A binder for acyl carrier protein must solve a mixed chemical problem: the site combines exposed hydrophobic side chains with acidic groups and an arginine. Covering greasy surface is generally favorable, whereas taking water away from a charge has a cost.

The target sequence is: MNKTIRDLLAKFGALPVAVDQIEDEADLYATGLSSFASVQLMLGIEEAFDIEFPDNLLNRKSFASIAAIERTVGMILDGRKVA

The starting design, an 83-residue minibinder, is: SLPQLRRRLRRMLIKVQYLLNDFADDSPAKQEIVRQVIAKFKRRVDAGEFDREGESLDEARGRVLGLASKELSEEIAKWKASQ

Computed backbone of the complex, before any changes:
Amino acid sequence: MNKTIRDLLAKFGALPVAVDQIEDEADLYATGLSSFASVQLMLGIEEAFDIEFPDNLLNRKSFASIAAIERTVGMILDGRKVA
Amino acid sequence: SLPQLRRRLRRMLIKVQYLLNDFADDSPAKQEIVRQVIAKFKRRVDAGEFDREGESLDEARGRVLGLASKELSEEIAKWKASQ
Repeated sequence: MNKTIRDLLAKFGALPVAVDQIEDEADLYATGLSSFASVQLMLGIEEAFDIEFPDNLLNRKSFASIAAIERTVGMILDGRKVA
Repeated sequence: SLPQLRRRLRRMLIKVQYLLNDFADDSPAKQEIVRQVIAKFKRRVDAGEFDREGESLDEARGRVLGLASKELSEEIAKWKASQ
């Protein structure tokens, strides 16, 4: 999951630093992630993980860091494992 | 297929509107601009204006999103100039 998210950030994030230098909890908006890059990243994540973001997770908090993206994707994937 | 492409593009624009409205800094004017431009692009998708055979879904999403981004930037700039 982490490597896939970092690859998507490199592809869509348009960040001024190498993605390898970004810590999992680093604030991506402070690092330079724009609102439009966040949209492209959201779409790339949906394709890569074969998921669909629910409306309540389409917000800035979901994309604030690599760790936040992992938690959000994890929640969506776990939601599909209904007992 | 072109009907499936239109459906995927329309759904993309709905999610884009949701995420961009969260970035609008609680500005009703910016939120309205986003809503109007996205609504226009949804109608254009339904009319087949972006239909293109031989294009991947990723390419189609990027192309439409790029055009929407440009128009949003222009409309926001026009709104700011009128203040």

All structures and binding effects here come from computer modelling, not measurement. Each design is made from the incumbent, the best so far, and compared with it.

Would mutating binder lysine 15 to arginine and serine 69 to aspartate tighten or loosen the grip on the target?

Result: Loosen it, by prediction, so the start remains the incumbent. Arg15 keeps lysine's salt bridge to target Glu46 and adds links to Glu52 and the Phe53 backbone. Asp69, like serine, touches target Phe36. A charge against that ring may outweigh the gains, but neither mutation is tested alone.

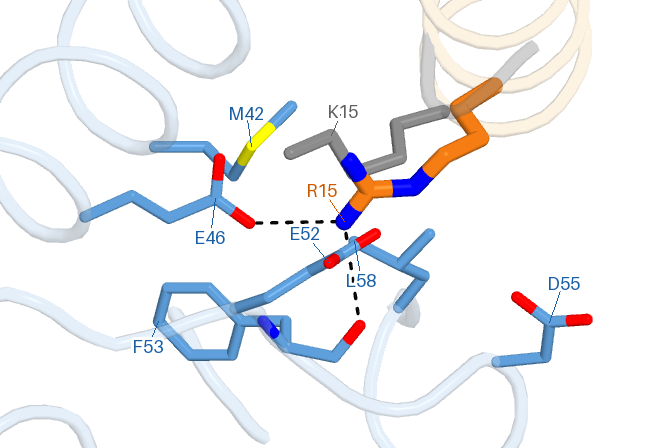
Lysine 15 to arginine, with the old side chain gray, the new one orange, and target residues including Glu46, Glu52 and Phe53 blue. Each close-up shows one of several predicted models, with close polar atoms joined by dashes; the text goes by what most predictions agree on, which may be fewer bonds.

Does mutating binder aspartate 22 to glutamate and leucine 57 to phenylalanine reduce affinity for the target?

Result: Yes, it reduces predicted affinity. Asp22 holds target Arg60 through a salt bridge and hydrogen bonds, while Leu57 makes no lasting contact. The mutant cannot be placed reliably on the target, so the cause is unclear.

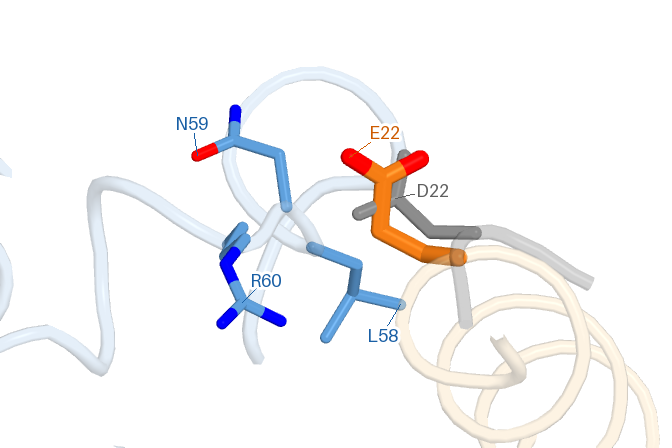
Aspartate 22 to glutamate, with target Leu58, Asn59 and Arg60.

In which direction does mutating binder methionine 12 to isoleucine and leucine 19 to valine shift affinity?

Result: Downward; predicted affinity drops. Met12 rests on target Leu43, and Leu19 among target Val39, Asn59 and Phe63. Side chains that branch near the backbone may fit these spots poorly, though there is no trustworthy model of the new complex.

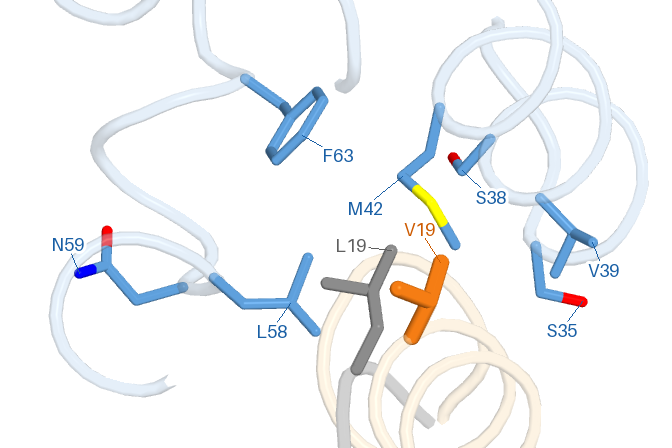
Leucine 19 to valine, with target Val39, Asn59 and Phe63.

Is the interaction likely to be reinforced by mutating binder tyrosine 18 to isoleucine?

Result: Yes, greatly reinforced in the model, and this becomes the incumbent. Ile18, on the first helix, gives up tyrosine's hydrogen bond to target Asp55 but still lies against Asp55 and Leu58. A compact aliphatic group probably seats better here than a bulky ring.

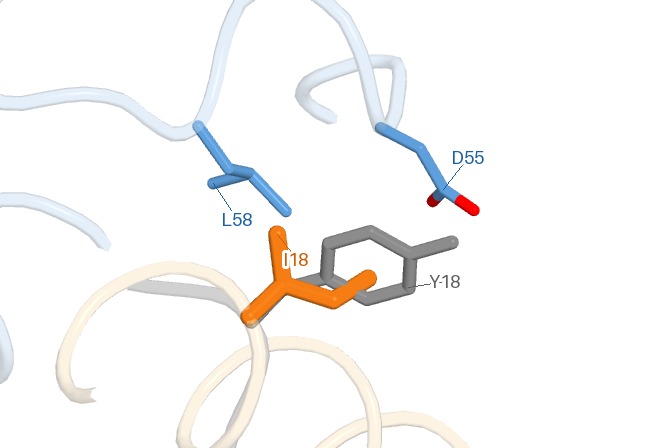
Tyrosine 18 to isoleucine, beside target Asp55 and Leu58.

Would mutating binder aspartate 58 to alanine and serine 73 to glutamine tighten or loosen the grip?

Result: Tighten it, as computed, and both third-helix mutations are carried forward. Ala58 keeps contact with target Glu47 without aspartate's like charge, and Gln73 leans on target Phe36, which serine only grazes. Less repulsion, longer reach or both could be responsible.

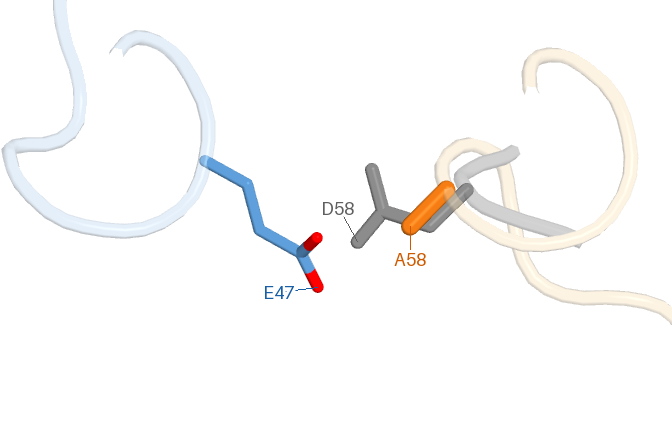
Aspartate 58 to alanine, beside target Glu47.

Does mutating binder leucine 19 to arginine and aspartate 25 to arginine reduce affinity?

Result: Yes, modelled affinity falls. Arg19 hydrogen-bonds to the target's Tyr29 and backbone, but loses leucine's contact with Val39 and brings charge into a largely hydrophobic spot. In the binder's loop, Arg25 replaces a salt bridge to target Arg60 with a like charge. Either change could hurt.

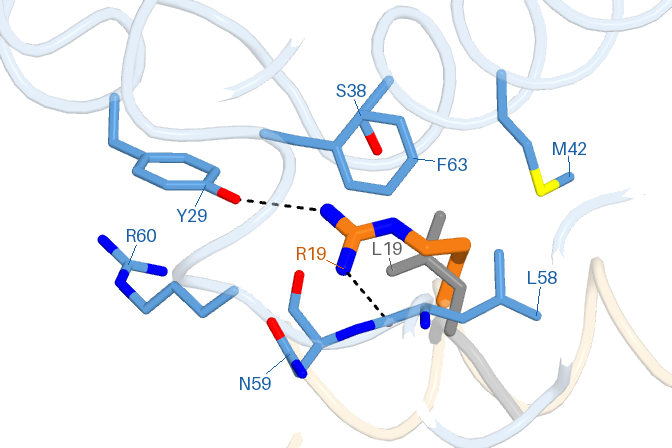
Leucine 19 to arginine, with target Tyr29, Leu58, Asn59 and Phe63.

Which way does mutating binder arginine 61 to leucine shift affinity?

Result: Downward; affinity is expected to drop. Arg61 pairs with target Glu46 and hydrogen-bonds to the backbone of target Leu43. Leucine merely rests against Leu43, which apparently does not repay the lost polar bonds.

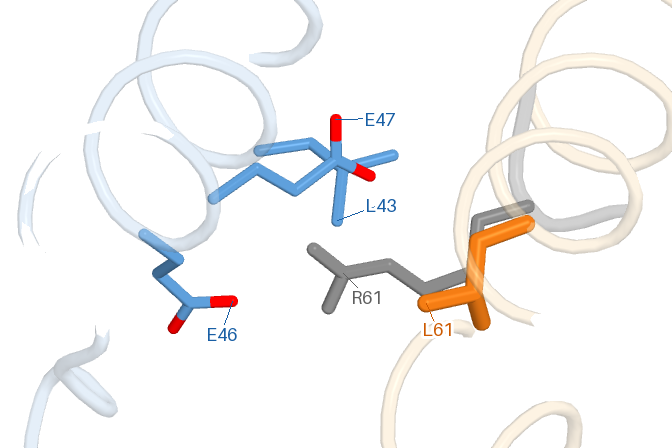
Arginine 61 to leucine, with target Leu43, Glu46 and Glu47.

Is the interaction likely to be reinforced by mutating binder arginine 11 to histidine and lysine 15 to isoleucine?

Result: No, it is predicted to be severely undermined. Between them, Arg11 and Lys15 form salt bridges with target Glu46, Glu52 and Asp55. His11 hydrogen-bonds to Glu46 and touches Glu52, while Ile15 retains only target Leu58. Binder Arg7 and Arg8 now pair with Glu52, but seemingly cannot replace well-placed charges.

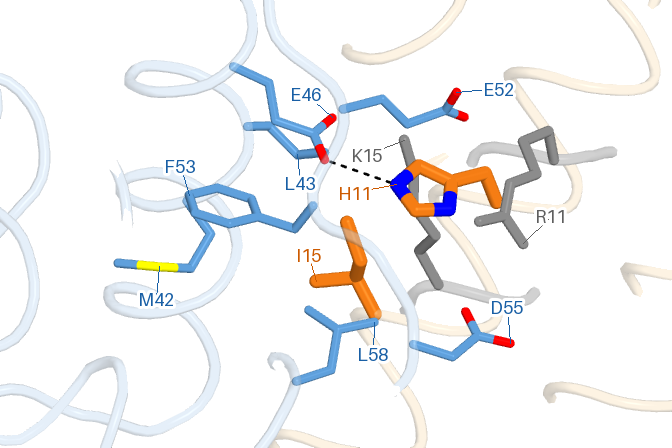
Arginine 11 to histidine and lysine 15 to isoleucine, with target Glu46, Glu52, Asp55 and Leu58.

Would mutating binder leucine 19 to isoleucine tighten or loosen the grip?

Result: Loosen it sharply, in the model. The side chain keeps target Val39 and Leu58 but trades Asn59 and Phe63 for Ser38 and Met42, and binder Lys15 loses its bridge to target Glu52. Since leucine and isoleucine are isomers, shape appears to matter here beyond hydrophobicity.

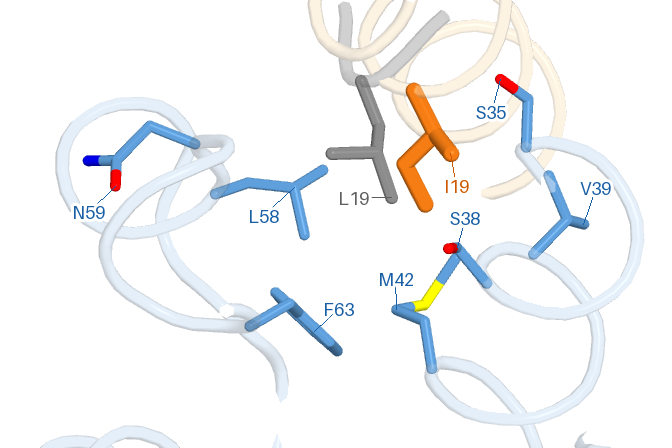
Leucine 19 to isoleucine, with target Ser38, Val39, Met42, Leu58 and Phe63.

Does mutating binder isoleucine 18 to leucine reduce affinity?

Result: No, predicted affinity stays about the same, and the incumbent keeps Ile18. Both side chains meet target Asp55 and Leu58, suggesting that this position accepts either branching pattern.

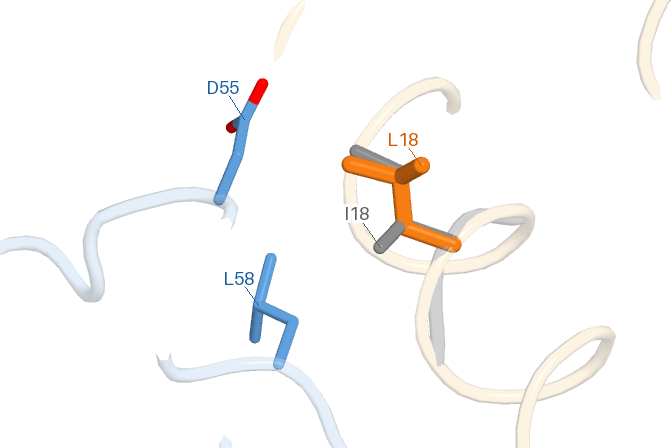
Isoleucine 18 to leucine, beside target Asp55 and Leu58.

In which direction does mutating binder phenylalanine 23 to histidine and aspartate 25 to tyrosine shift affinity?

Result: Neither direction; computed affinity is about unchanged, and the incumbent stays. His23 keeps phenylalanine's contacts with target Tyr29, Ser35 and Arg60, and hydrogen-bonds to Ser38 and Arg60. Tyr25 finds no stable partner, and binder positions 22 and 25 lose their salt bridges to Arg60. Gains and losses may cancel.

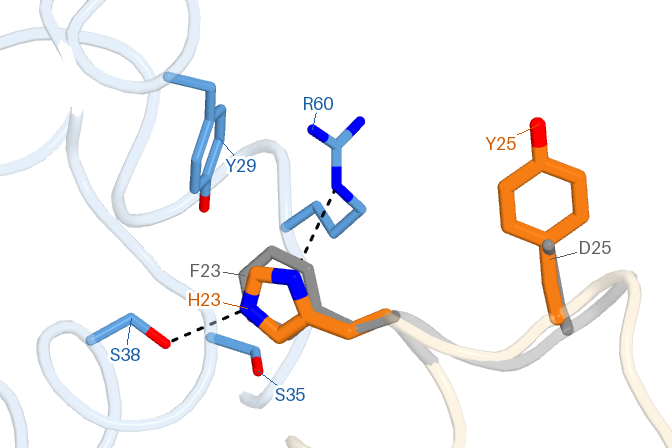
Phenylalanine 23 to histidine and aspartate 25 to tyrosine, with target Tyr29, Ser35, Ser38 and Arg60.

Is the interaction likely to be reinforced by mutating binder aspartate 51 to glutamate and leucine 72 to isoleucine?

Result: No, it is expected to be undermined. Neither acid at loop position 51 engages the target consistently, and Ile72 touches target Phe36 as leucine does. The contacts do not explain the decline.

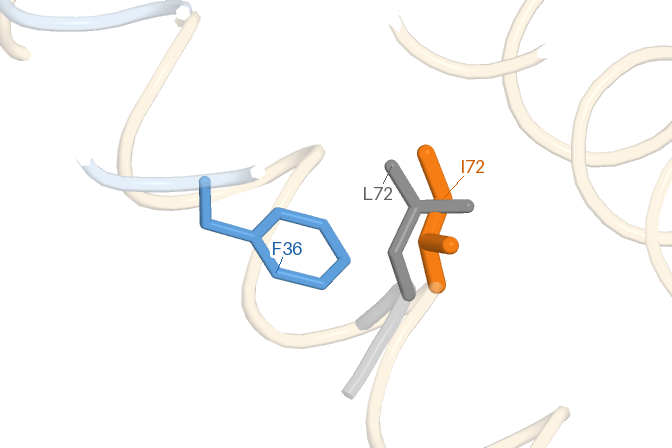
Leucine 72 to isoleucine, beside target Phe36.

Would mutating binder leucine 19 to alanine and leucine 20 to glutamate tighten or loosen the grip?

Result: Loosen it greatly, by prediction. The leucines cover a patch including target Phe36, Val39, Leu58 and Phe63. No dependable bound arrangement emerges for the mutant, but shrinking one side chain and charging the other plausibly spoils this hydrophobic center.

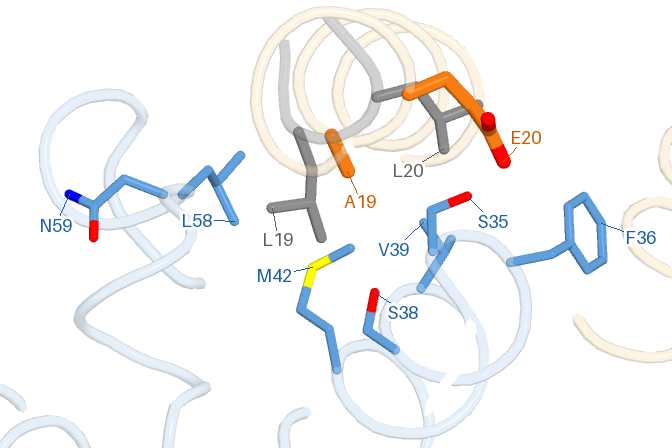
Leucine 19 to alanine and leucine 20 to glutamate, with target Ser35, Phe36, Val39 and Leu58.

Does mutating binder leucine 65 to asparagine and leucine 72 to methionine reduce affinity?

Result: No, it raises predicted affinity, making this the incumbent. Asn65 keeps target Leu43 but loses leucine's contacts with Val39 and Gln40. Met72 stays on target Phe36, now joined by binder Ser69 and Ile76. Fuller coverage of that ring may help, though neither mutation can be credited alone.

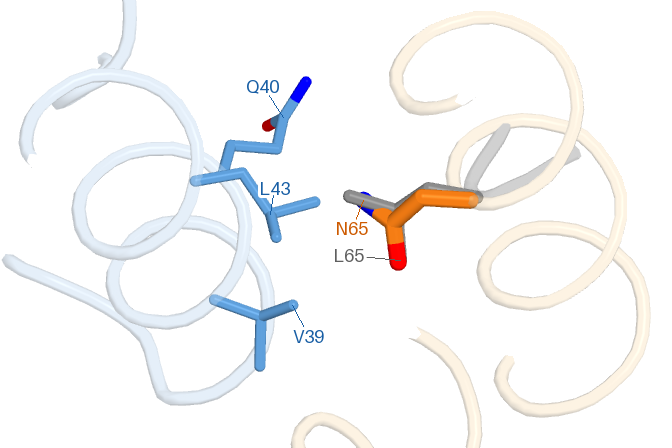
Leucine 65 to asparagine, with target Val39, Gln40 and Leu43.

Which way does mutating binder aspartate 25 to lysine and methionine 72 to isoleucine shift affinity?

Result: Neither way; modelled affinity is much the same, and neither mutation is kept. Binder positions 22 and 25 again lose their salt bridges to target Arg60, so these look dispensable. Ile72 takes over methionine's contact with target Phe36, while binder Ile76 loses touch with the ring.

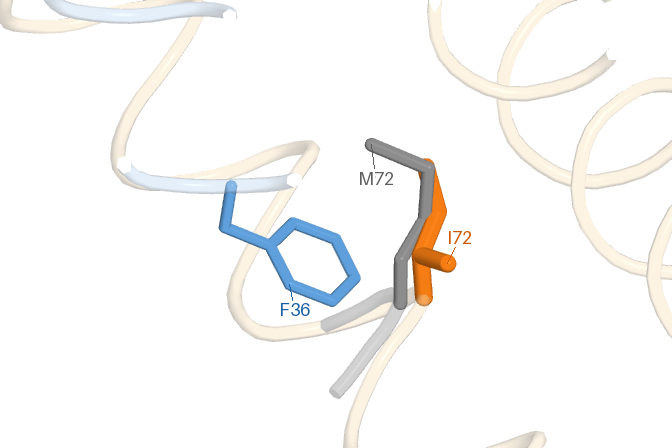
Methionine 72 to isoleucine, beside target Phe36.

Is the interaction likely to be reinforced by mutating binder valine 16 to histidine?

Result: No, the computed interaction is strongly undermined. Both residues touch target Val39, so the contacts alone reveal little. A larger, polar ring is probably a poor match for a hydrophobic spot that valine fits.

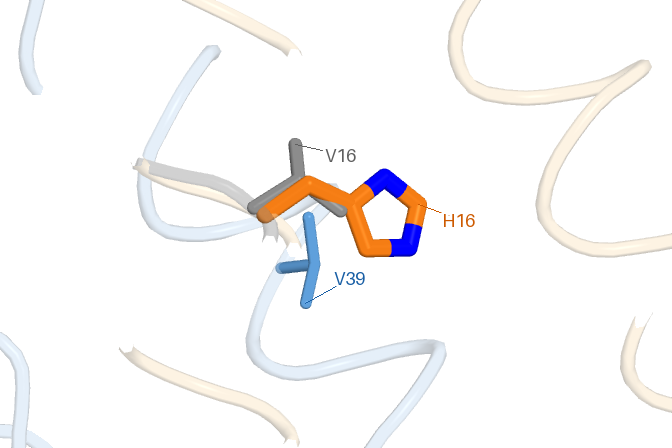
Valine 16 to histidine, beside target Val39.

The best design overall combines tyrosine 18 to isoleucine, aspartate 58 to alanine, leucine 65 to asparagine, leucine 72 to methionine and serine 73 to glutamine. It is predicted to bind far better than the start, through a confidently modelled interface.

Its sequence is: SLPQLRRRLRRMLIKVQILLNDFADDSPAKQEIVRQVIAKFKRRVDAGEFDREGESLAEARGRVNGLASKEMQEEIAKWKASQ

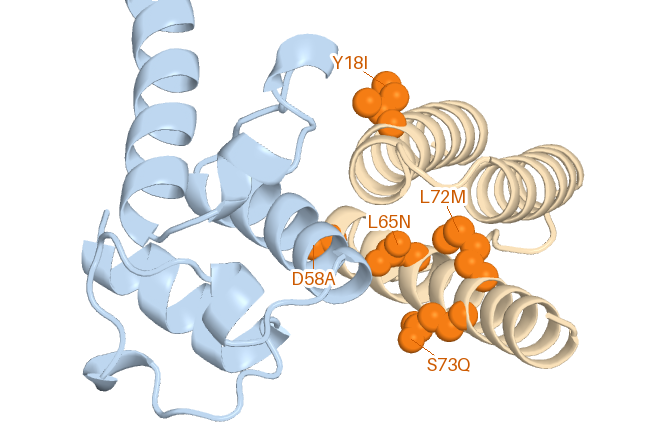
The whole final complex, with the target pale blue, the binder pale orange, and side chains that differ from the start as orange spheres.

The predictions favor a binder whose first helix lays a well-fitted hydrophobic face over target Val39, Leu58 and Phe63. On the binder, that means a small nonpolar valine at 16, isoleucine or leucine rather than tyrosine at 18, and leucine at 19, where even isoleucine fares badly. Binder Met12 and Leu20 extend this face, though neither is tested alone, and position 23 seems to accept phenylalanine or histidine.

Around this center, the predictions favor positive side chains at binder positions 11, 15 and 61, facing the target's acidic patch of Glu46, Glu47, Glu52 and Asp55. Paired mutations also support alanine at binder position 58, asparagine at 65, and long, flexible side chains at 72 and 73 against target Phe36. Salt bridges to target Arg60 appear to matter less. The models argue against stripping positive charge from the binder opposite the acidic patch, placing an acid next to it, or putting charged, bulky polar or ill-shaped side chains into the hydrophobic center.